Side-chain variants of a minibinder against an HTH-type transcriptional regulator

The target was an HTH-type transcriptional regulator from Bacillaceae.

Target sequence: MDIDQNIIANLINTFSQTLEMFDLSSADARLFTILYLNHQPMTLDEMSQTTGKSKTTVNTGIRNLSDLNLVKQVWKKGVRKDLYTTDHALYQCFMSTYINKWLGHTVNQEESLAKIKAQLASQYKDELIVNKLNEMIAFHTSLKNSFAQMKPTT

Starting minibinder sequence: MSPKSLLMEFAFLVMEFVPMVMGDRPMETIDQNYNAAEQMYDAFVRSVEAIPEPSDFDLAMLENAKQLKKLLVQIYEKVREEREREAQ

The predicted pose of the binder on its target:
């Protein structure tokens, strides 16, 4: 089955927008989507031609996507140039990386608030301030648990 | 699950549909993937509807999901028509 080119173009634009909501740049999101739809590993030259971007820009995008576990380098007999591809299993890697980043931020904020609470408890007996800190800590604990529940299962 | 996580799961199910249809997978597999994507879309919509005062970002996620759903349906209807023609 051949998919209409207008549908493919709309998929590229729409899925790129989805990836931008997960903090990918517009350029990186578009590059990933094109790789995902291509079915075959691509060289930097092929990606440059398909996207209309310079090879330097594409190389930067590939490095960014590799750091997010969204692309991987592959080898093919008889091909001297580096090949890059993506697959559906990389969705789980991306979601795990994204969730762990935000989980780490949430844990750091929870720890910082606990230190502030301990300092204030040693200096103040003001129940109102301590209650506010407890509310802030509970909020971040709830966020931490929510991010932990988003992780893909093994 | 959060609306954002549900959106991403739905989006990847939609994108997986393309290689599945082009790869000549069995219609049963295509139907199963379509149903899973539709269930994920419904879960996403319910998650946004549960937000008391949705932000502009929440509404943008909803529009993004609606566009992905429209594209999914267009591809699915086309493959069903083509498979019915080939069966005759």
């Amino acid at each position: 089955m051949d998919i209409d080119q207008n549908i493919i173009a709309n998929l590229i634009n729409t899925f790129s927008q989805t990836l931008e909501m997960f903090d990918l740049s517009s350029a990186d999101a578009r590059l990933f989507t094109i790789l995902y739809l291509n079915h075959q590993p691509m060289t930097l030259d092929e990606m440059s031609q398909t996207t209309g971007k310079s090879k330097t820009t594409v190389n930067t995008g590939i490095r960014n996507l590799s750091d997010l576990n969204l692309v991987k380098q592959v080898w093919k007999k008889g091909v001297r140039k580096d090949l890059y591809t993506t697959d559906h299993a990389l969705y789980q890697c991306f979601m795990s990386t994204y969730i762990n980043k935000w989980l780490g931020h949430t844990v750091n904020q929870e720890e910082s608030l606990a230190k502030i609470k301990a300092q204030l408890a040693s200096q103040y007996k003001d129940e109102l301030i301590v209650n506010k800190l407890n509310e802030m800590i509970a909020f971040h604990t709830s966020l931490k648990n929510s991010f932990a529940q988003m992780k893909p299962t093994t | 699950m959060s609306p954002k996580s549900l959106l991403m799961e739905f989006a990847f199910l939609v994108m997986e549909f393309v290689p599945m249809v082009m790869g000549d997978r069995p219609m049963e597999t295509i139907d199963q993937n379509y149903n899973a994507a539709e269930q994920m879309y419904d879960a996403f919509v319910r998650s946004v509807e549960a937000i008391p005062e949705p932000s502009d970002f929440d509404l943008a996620m909803l529009e993004n999901a609606k566009q992905l759903k429209k594209l999914l349906v267009q591809i699915y209807e086309k493959v069903r028509e083509e498979r019915e023609r080939e069966a005759q």

All structures were computer models, and every effect on binding was predicted from them rather than measured.

1. The first variant changed methionine 61 to serine and asparagine 64 to tyrosine in the binder's third helix. Both original residues lay against target Met21, and Asn64 also hydrogen-bonded to target Thr18 and the Thr14 backbone. With these swaps in place, the target was predicted to be engaged far worse than by the starting design, which remained the parent. No reliable binding pose emerged. Lost hydrogen bonds were a plausible cause, although the swaps could not be separated.

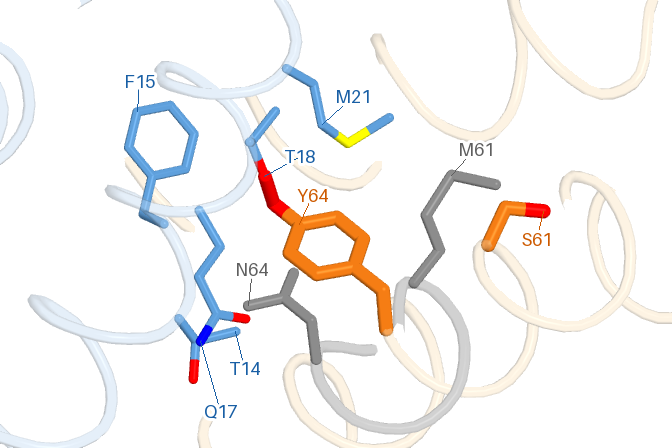
Asparagine 64 to tyrosine and methionine 61 to serine, with old side chains gray, new ones orange, and target residues including Thr14, Thr18 and Met21 blue. Dashes in these pictures mark polar contacts in a single prediction; the text goes by what most predictions agree on, which may be fewer bonds.

2. Alanine 11 to valine enlarged a first-helix residue that sat against target Phe15 and Thr18. With this swap, the modelled association deteriorated sharply, and the parent was kept. The binder could not be placed with confidence, suggesting that the site had room for a methyl group but not a branched side chain.

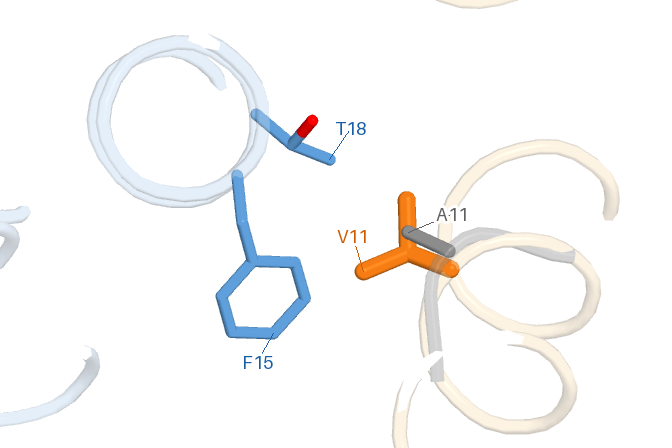
Alanine 11 to valine, overlaid on the parent's pose beside target Phe15 and Thr18.

3. Phenylalanine 57 to aspartate was paired with leucine 71 to glutamate in the third helix. Phe57 had touched target Met21, and Leu71 target Ile7, Asn10 and Leu11. Predicted binding fell steeply, and the pair was discarded. No dependable complex was obtained, perhaps because carboxylates are costly to bury against largely nonpolar surfaces.

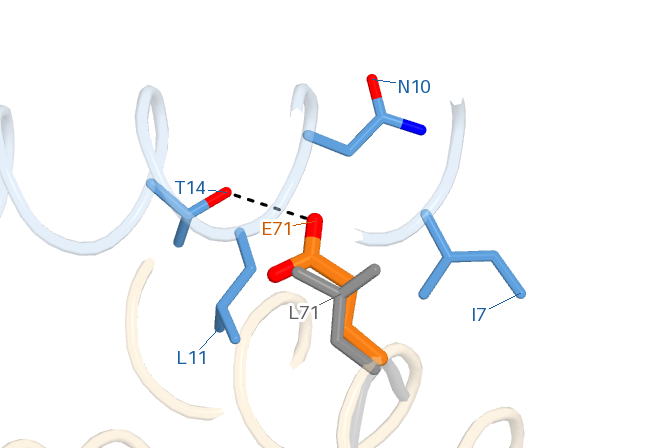
Leucine 71 to glutamate, near target Ile7, Asn10 and Leu11.

4. This variant combined methionine 8 to serine and valine 14 to phenylalanine in the first helix with glutamine 74 to phenylalanine in the third. Met8 had nestled among target Leu19, Phe22, Tyr91 and Met95, whereas Val14 and Gln74 only grazed target Leu11 and Ile7, respectively. The swaps were predicted to diminish affinity greatly and were dropped. The pose was uncertain; serine may have left a hydrophobic pocket unfilled, or the new rings may have crowded the interface.

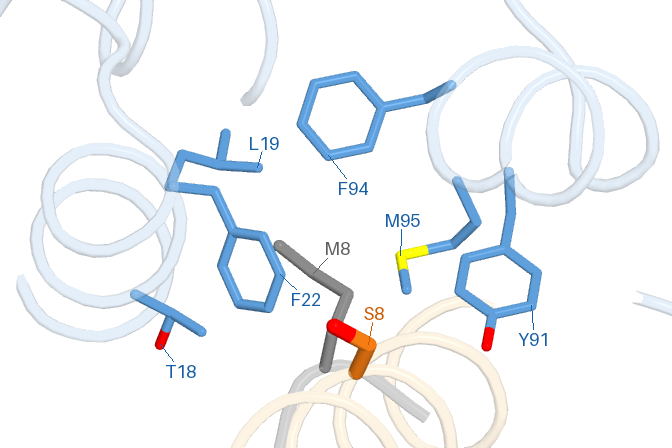
Methionine 8 to serine, overlaid on the parent's pose among target Leu19, Phe22, Tyr91 and Met95.

5. Methionine 15 to valine accompanied asparagine 64 to histidine. Met15, in the first helix, had reached target Phe15, Tyr36 and Leu37, while Asn64 bonded to target Thr14 and Thr18. In the prediction, this variant engaged the target far less well than the parent, which was retained. No trustworthy arrangement was found. Valine may have been too short, or histidine unable to reproduce the amide's bonding geometry.

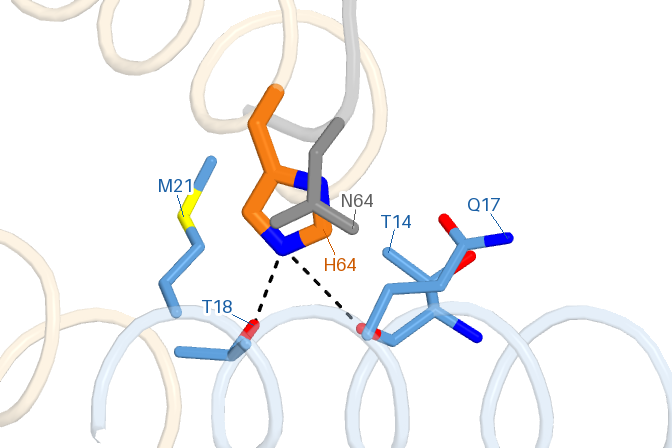
Asparagine 64 to histidine, facing target Thr14, Gln17, Thr18 and Met21.

6. Lysine 78 to methionine removed a third-helix charge that lay against target Met1. The computed association seemed to hold, and the parent was left unchanged. Met78 kept the same contact, and binder Met8 gained one with target Phe94. The charge at position 78 therefore appeared dispensable.

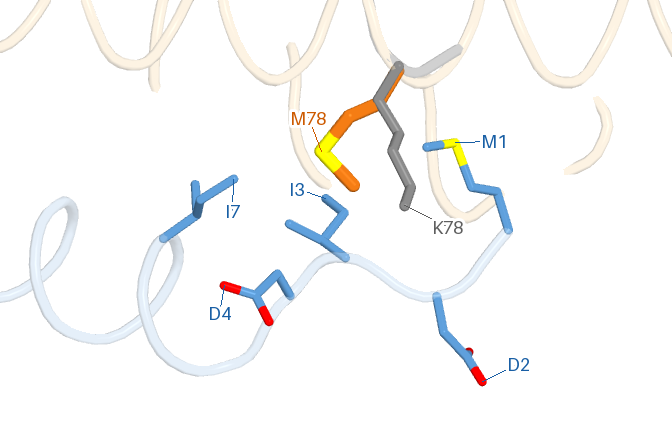
Lysine 78 to methionine near target Met1 and Ile3, with the parent overlaid on the variant's pose.

7. Methionine 8 to isoleucine, asparagine 64 to leucine and isoleucine 75 to valine were made together. Met8 had occupied the pocket at target Phe22, Asn64 had bonded to target Thr14 and Thr18, and Ile75, in the third helix, had touched target Ile7. With all three in place, predicted binding dropped markedly, and none was kept. The binder had no well-defined position. Besides the loss of the amide, isoleucine's branching near the backbone or valine's shorter reach may have impaired packing.

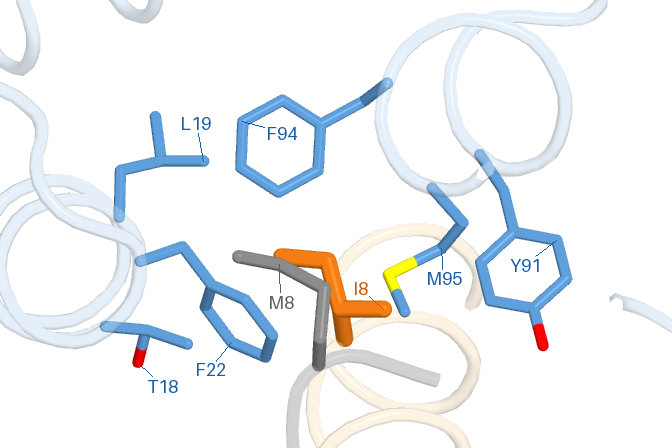
Methionine 8 to isoleucine, among target Leu19, Phe22, Tyr91 and Met95.

8. Methionine 22 to glutamine, at the end of the first helix, was joined by glutamine 67 to lysine in the third. Met22 had contacted target Ile3 and His39, and Gln67 had brushed target Thr14. The swaps seemed to leave predicted affinity intact but were not carried forward. Gln22 still touched Ile3 and hydrogen-bonded to His39, while Lys67 rested on Thr14. Both sites apparently tolerated long polar side chains.

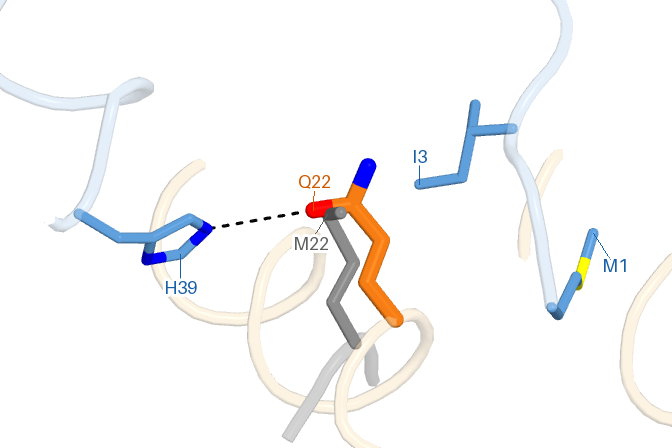
Methionine 22 to glutamine, beside target Met1, Ile3 and His39.

9. Asparagine 64 to leucine alone replaced the amide that bonded to target Thr14 and Thr18. With leucine in place, the modelled target was engaged worse than by the parent, so asparagine stayed. Leu64 lay against target Gln17 and Met21, and binder Met8 and Ala11 lost touch with target Met95 and Thr18, respectively. Nonpolar packing seemed a poor substitute for the hydrogen bonds. The loss was milder than in variant 7, implying that at least one other swap there had added harm.

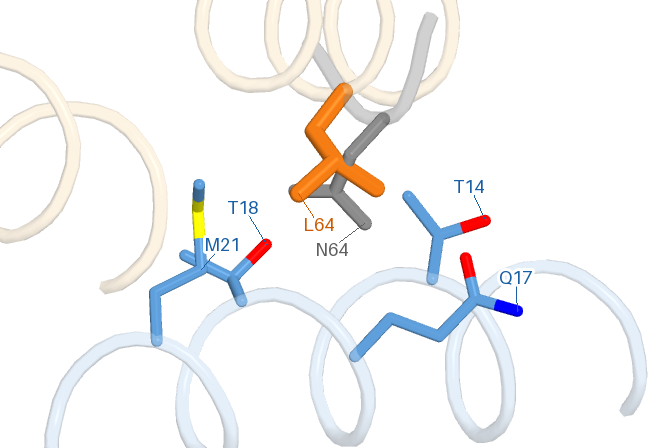
Asparagine 64 to leucine, facing target Thr14, Gln17, Thr18 and Met21.

10. Methionine 22 to phenylalanine was combined with leucine 68 to valine. Met22 had touched target Ile3 and His39, and Leu68, in the third helix, had covered target Thr14. The predicted association deteriorated severely, and the parent stood. No credible pose resulted. A rigid ring may have fitted badly where flexible methionine and glutamine were tolerated, or valine may have fallen short of Thr14.

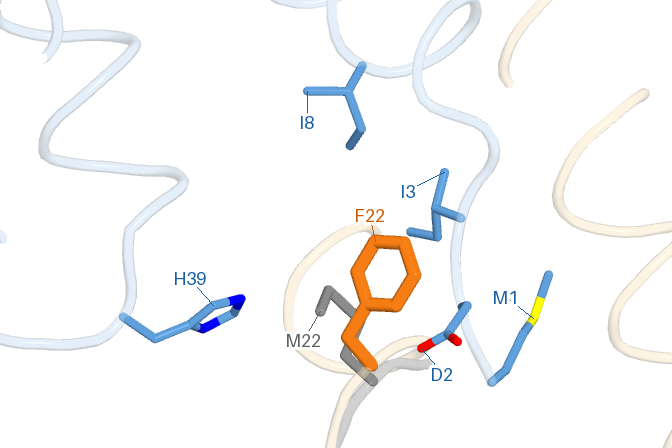
Methionine 22 to phenylalanine, overlaid on the parent's pose near target Ile3, Ile8 and His39.

11. This variant changed serine 5 to arginine, methionine 8 to arginine and phenylalanine 57 to histidine. On the target, the old residues had met Met150, the Phe22 pocket and Met21, respectively. Computed binding fell far below that of the parent, which was kept. The complex could not be modelled reliably. A charge in the hydrophobic pocket was a likely liability, though it was not tested alone.

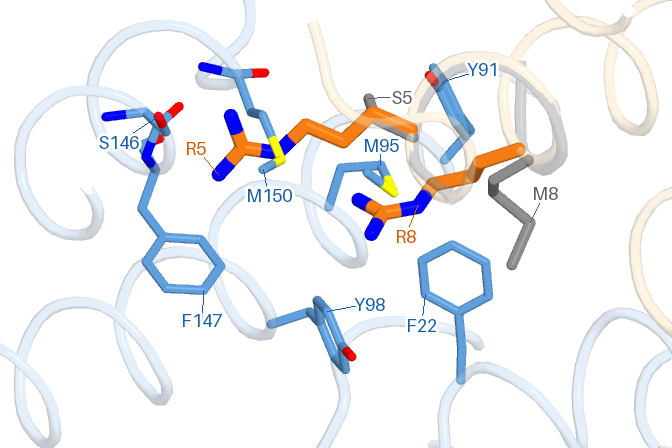
Methionine 8 to arginine and serine 5 to arginine, overlaid on the parent's pose near target Phe22, Met95 and Met150.

12. Serine 5 to glutamate, early in the first helix, came with alanine 60 to glycine and leucine 71 to isoleucine in the third. Ser5 had touched target Met150, Ala60 had skimmed target Met21, and Leu71 had contacted target Ile7, Asn10 and Leu11. The swaps were predicted to enhance affinity, and this variant became the parent. Glu5 had no stable partner, Gly60 stayed marginal, and Ile71 kept Asn10 and Leu11, while binder Ile75 gained target Ile3. The third helix may have settled more favorably, but the contacts did not clearly explain the gain.

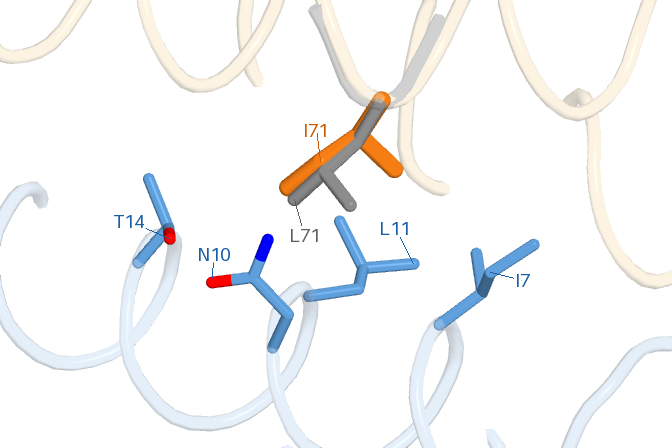
Leucine 71 to isoleucine, near target Ile7, Asn10 and Leu11.

13. Methionine 8 to leucine was paired with threonine 29 to glutamate. In the current parent, Met8 touched target Leu19, Phe22 and Phe94, whereas Thr29, in the second helix, had no consistent target contact. With both in place, predicted binding rose, and both were carried forward. Leu8 fitted among target Phe22, Tyr91, Phe94 and Met95, and Glu29 remained without a partner. Leucine plausibly filled the pocket with less flexibility than methionine, although an indirect contribution from Glu29 could not be excluded.

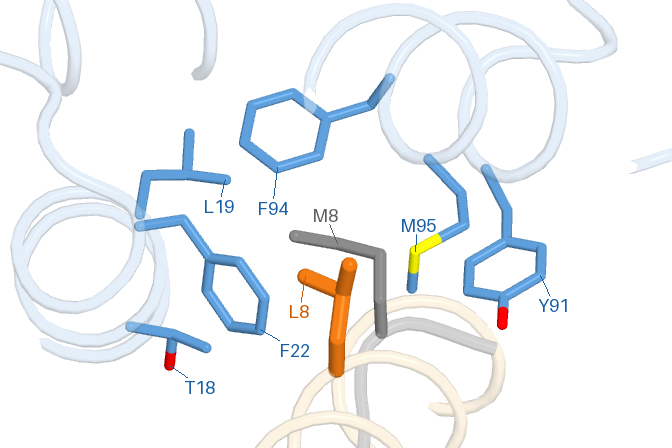
Methionine 8 to leucine, among target Phe22, Tyr91, Phe94 and Met95.

14. Proline 19 to lysine altered a first-helix residue that leaned on target His39. The modelled association improved, making this variant the parent. Lys19 lay along target Tyr36 and hydrogen-bonded to its backbone, while binder Val18 moved from target Ile3 and Leu37 to Leu11. The gain probably reflected the new bond, a more regular helix without proline, or both.

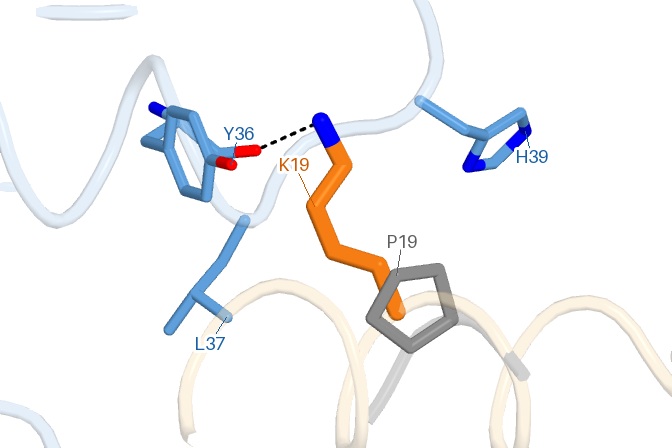
Proline 19 to lysine, beside target Tyr36, Leu37 and His39.

15. Alanine 11 to glycine, valine 14 to methionine and lysine 19 to tryptophan all lay in the first helix. Ala11 had sat against target Phe15 and Thr18, Val14 had grazed target Leu11, and Lys19 had bonded to target Tyr36. Predicted binding fell, and the parent was retained. Gly11 scarcely reached Phe15, Met14 met Leu11, and Trp19 turned to target His39 and His88, while binder Phe12 lost Tyr36. The added packing apparently did not make up for the missing methyl group and hydrogen bond.

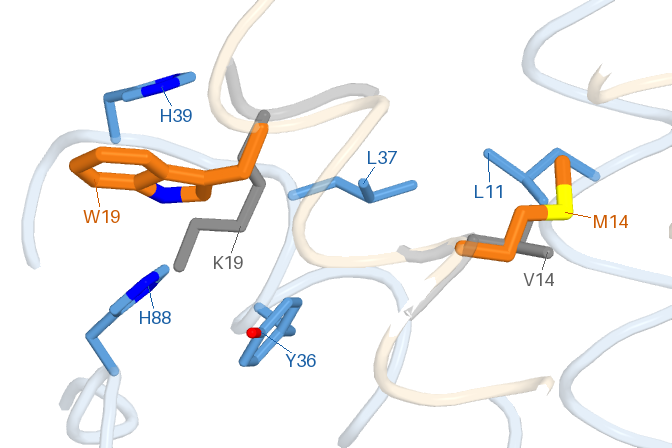
Lysine 19 to tryptophan and valine 14 to methionine, near target Leu11, Tyr36, His39 and His88.

16. Methionine 15 to glutamine and glutamate 16 to valine changed neighboring first-helix residues. Met15 had contacted target Leu11, Phe15, Tyr36 and Leu37, and Glu16 had hydrogen-bonded to Tyr36. The pair seemed to diminish computed affinity greatly and was set aside. No convincing pose remained, possibly because a polar amide entered a hydrophobic site just as the adjacent hydrogen bond was removed.

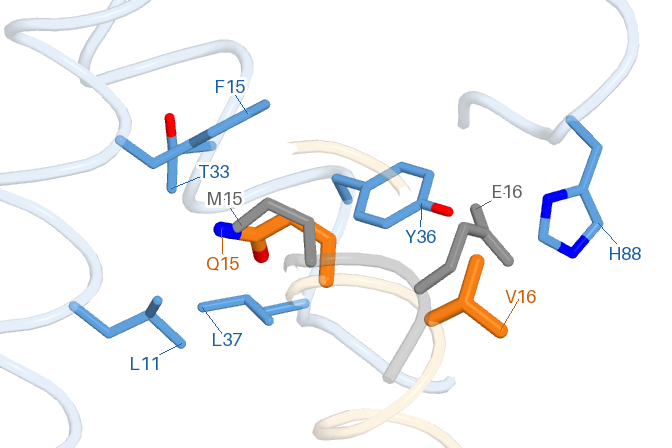
Methionine 15 to glutamine and glutamate 16 to valine, near target Leu11, Phe15, Tyr36 and Leu37.

17. Methionine 1 to valine, glutamate 5 to alanine and phenylalanine 12 to leucine were combined. The binder's Met1, in a terminal loop, had no lasting contact, Glu5 by now touched target Met95 and Met150, and Phe12 lay among target Phe15, Phe32, Tyr36 and Tyr91. The target was predicted to be engaged worse than by the parent, which was kept. Val1 reached target Leu143, Ala5 target Phe147, and Leu12 target Phe15, Tyr91 and Met95. Binder Lys4 lost its bond to target Tyr98, and Leu8 its contact with target Phe94. Leucine may have been too small to span the aromatic cluster, although its effect was not isolated.

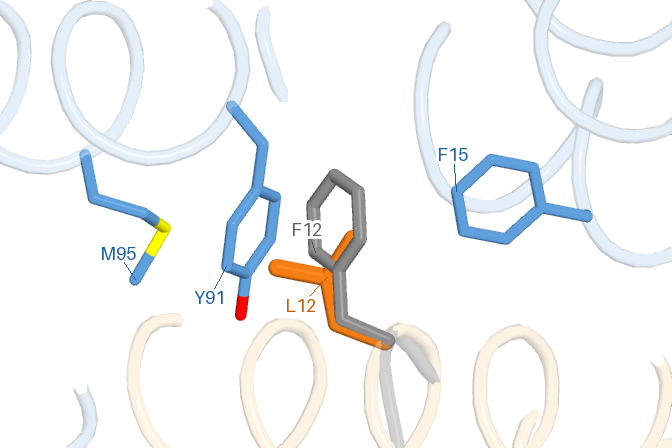
Phenylalanine 12 to leucine near target Phe15, Tyr91 and Met95, with the parent overlaid on the variant's pose.

Variant 14 ranked best overall, with a confidently modelled interface and far better predicted binding than the starting design. It carried serine 5 to glutamate, methionine 8 to leucine, proline 19 to lysine, threonine 29 to glutamate, alanine 60 to glycine and leucine 71 to isoleucine.

Final sequence: MSPKELLLEFAFLVMEFVKMVMGDRPMEEIDQNYNAAEQMYDAFVRSVEAIPEPSDFDLGMLENAKQLKKILVQIYEKVREEREREAQ

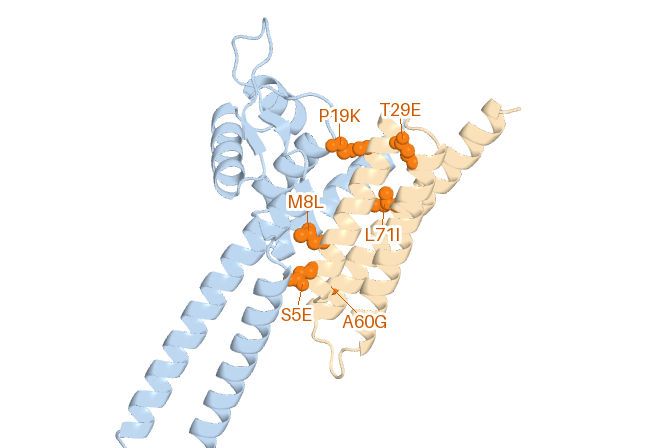
The final complex, with the target pale blue, the binder pale orange and side chains that differ from the start as orange spheres.

Taken together, the predictions favored a closely fitted hydrophobic face on the binder's first helix: leucine at 8 against target Phe22, Phe94 and Met95, a small alanine at 11, phenylalanine at 12 in the aromatic cluster, and methionine at 15 against target Leu11 and Leu37. Polar residues flanked this face, with Lys4 bonding to target Met21 and Tyr98, and Glu16 and Lys19 to target Tyr36. On the third helix, they favored asparagine at 64 for its bonds to target Thr14 and Thr18, amid nonpolar residues at 57, 61, 68, 71 and 75. Methionine at 78 was tolerated, as was glutamine at 22 together with lysine at 67.

Single swaps argued against valine at 11, leucine at 64 and proline at 19. Less directly, combined swaps argued against serine, isoleucine or arginine at 8, smaller residues at 11 or 12, a short or polar residue at 15, and acidic residues at 57 or 71. In general, the predictions favored nonpolar side chains matched in size and shape to the target's hydrophobic surface, with polar groups placed where the target offered a hydrogen-bonding partner.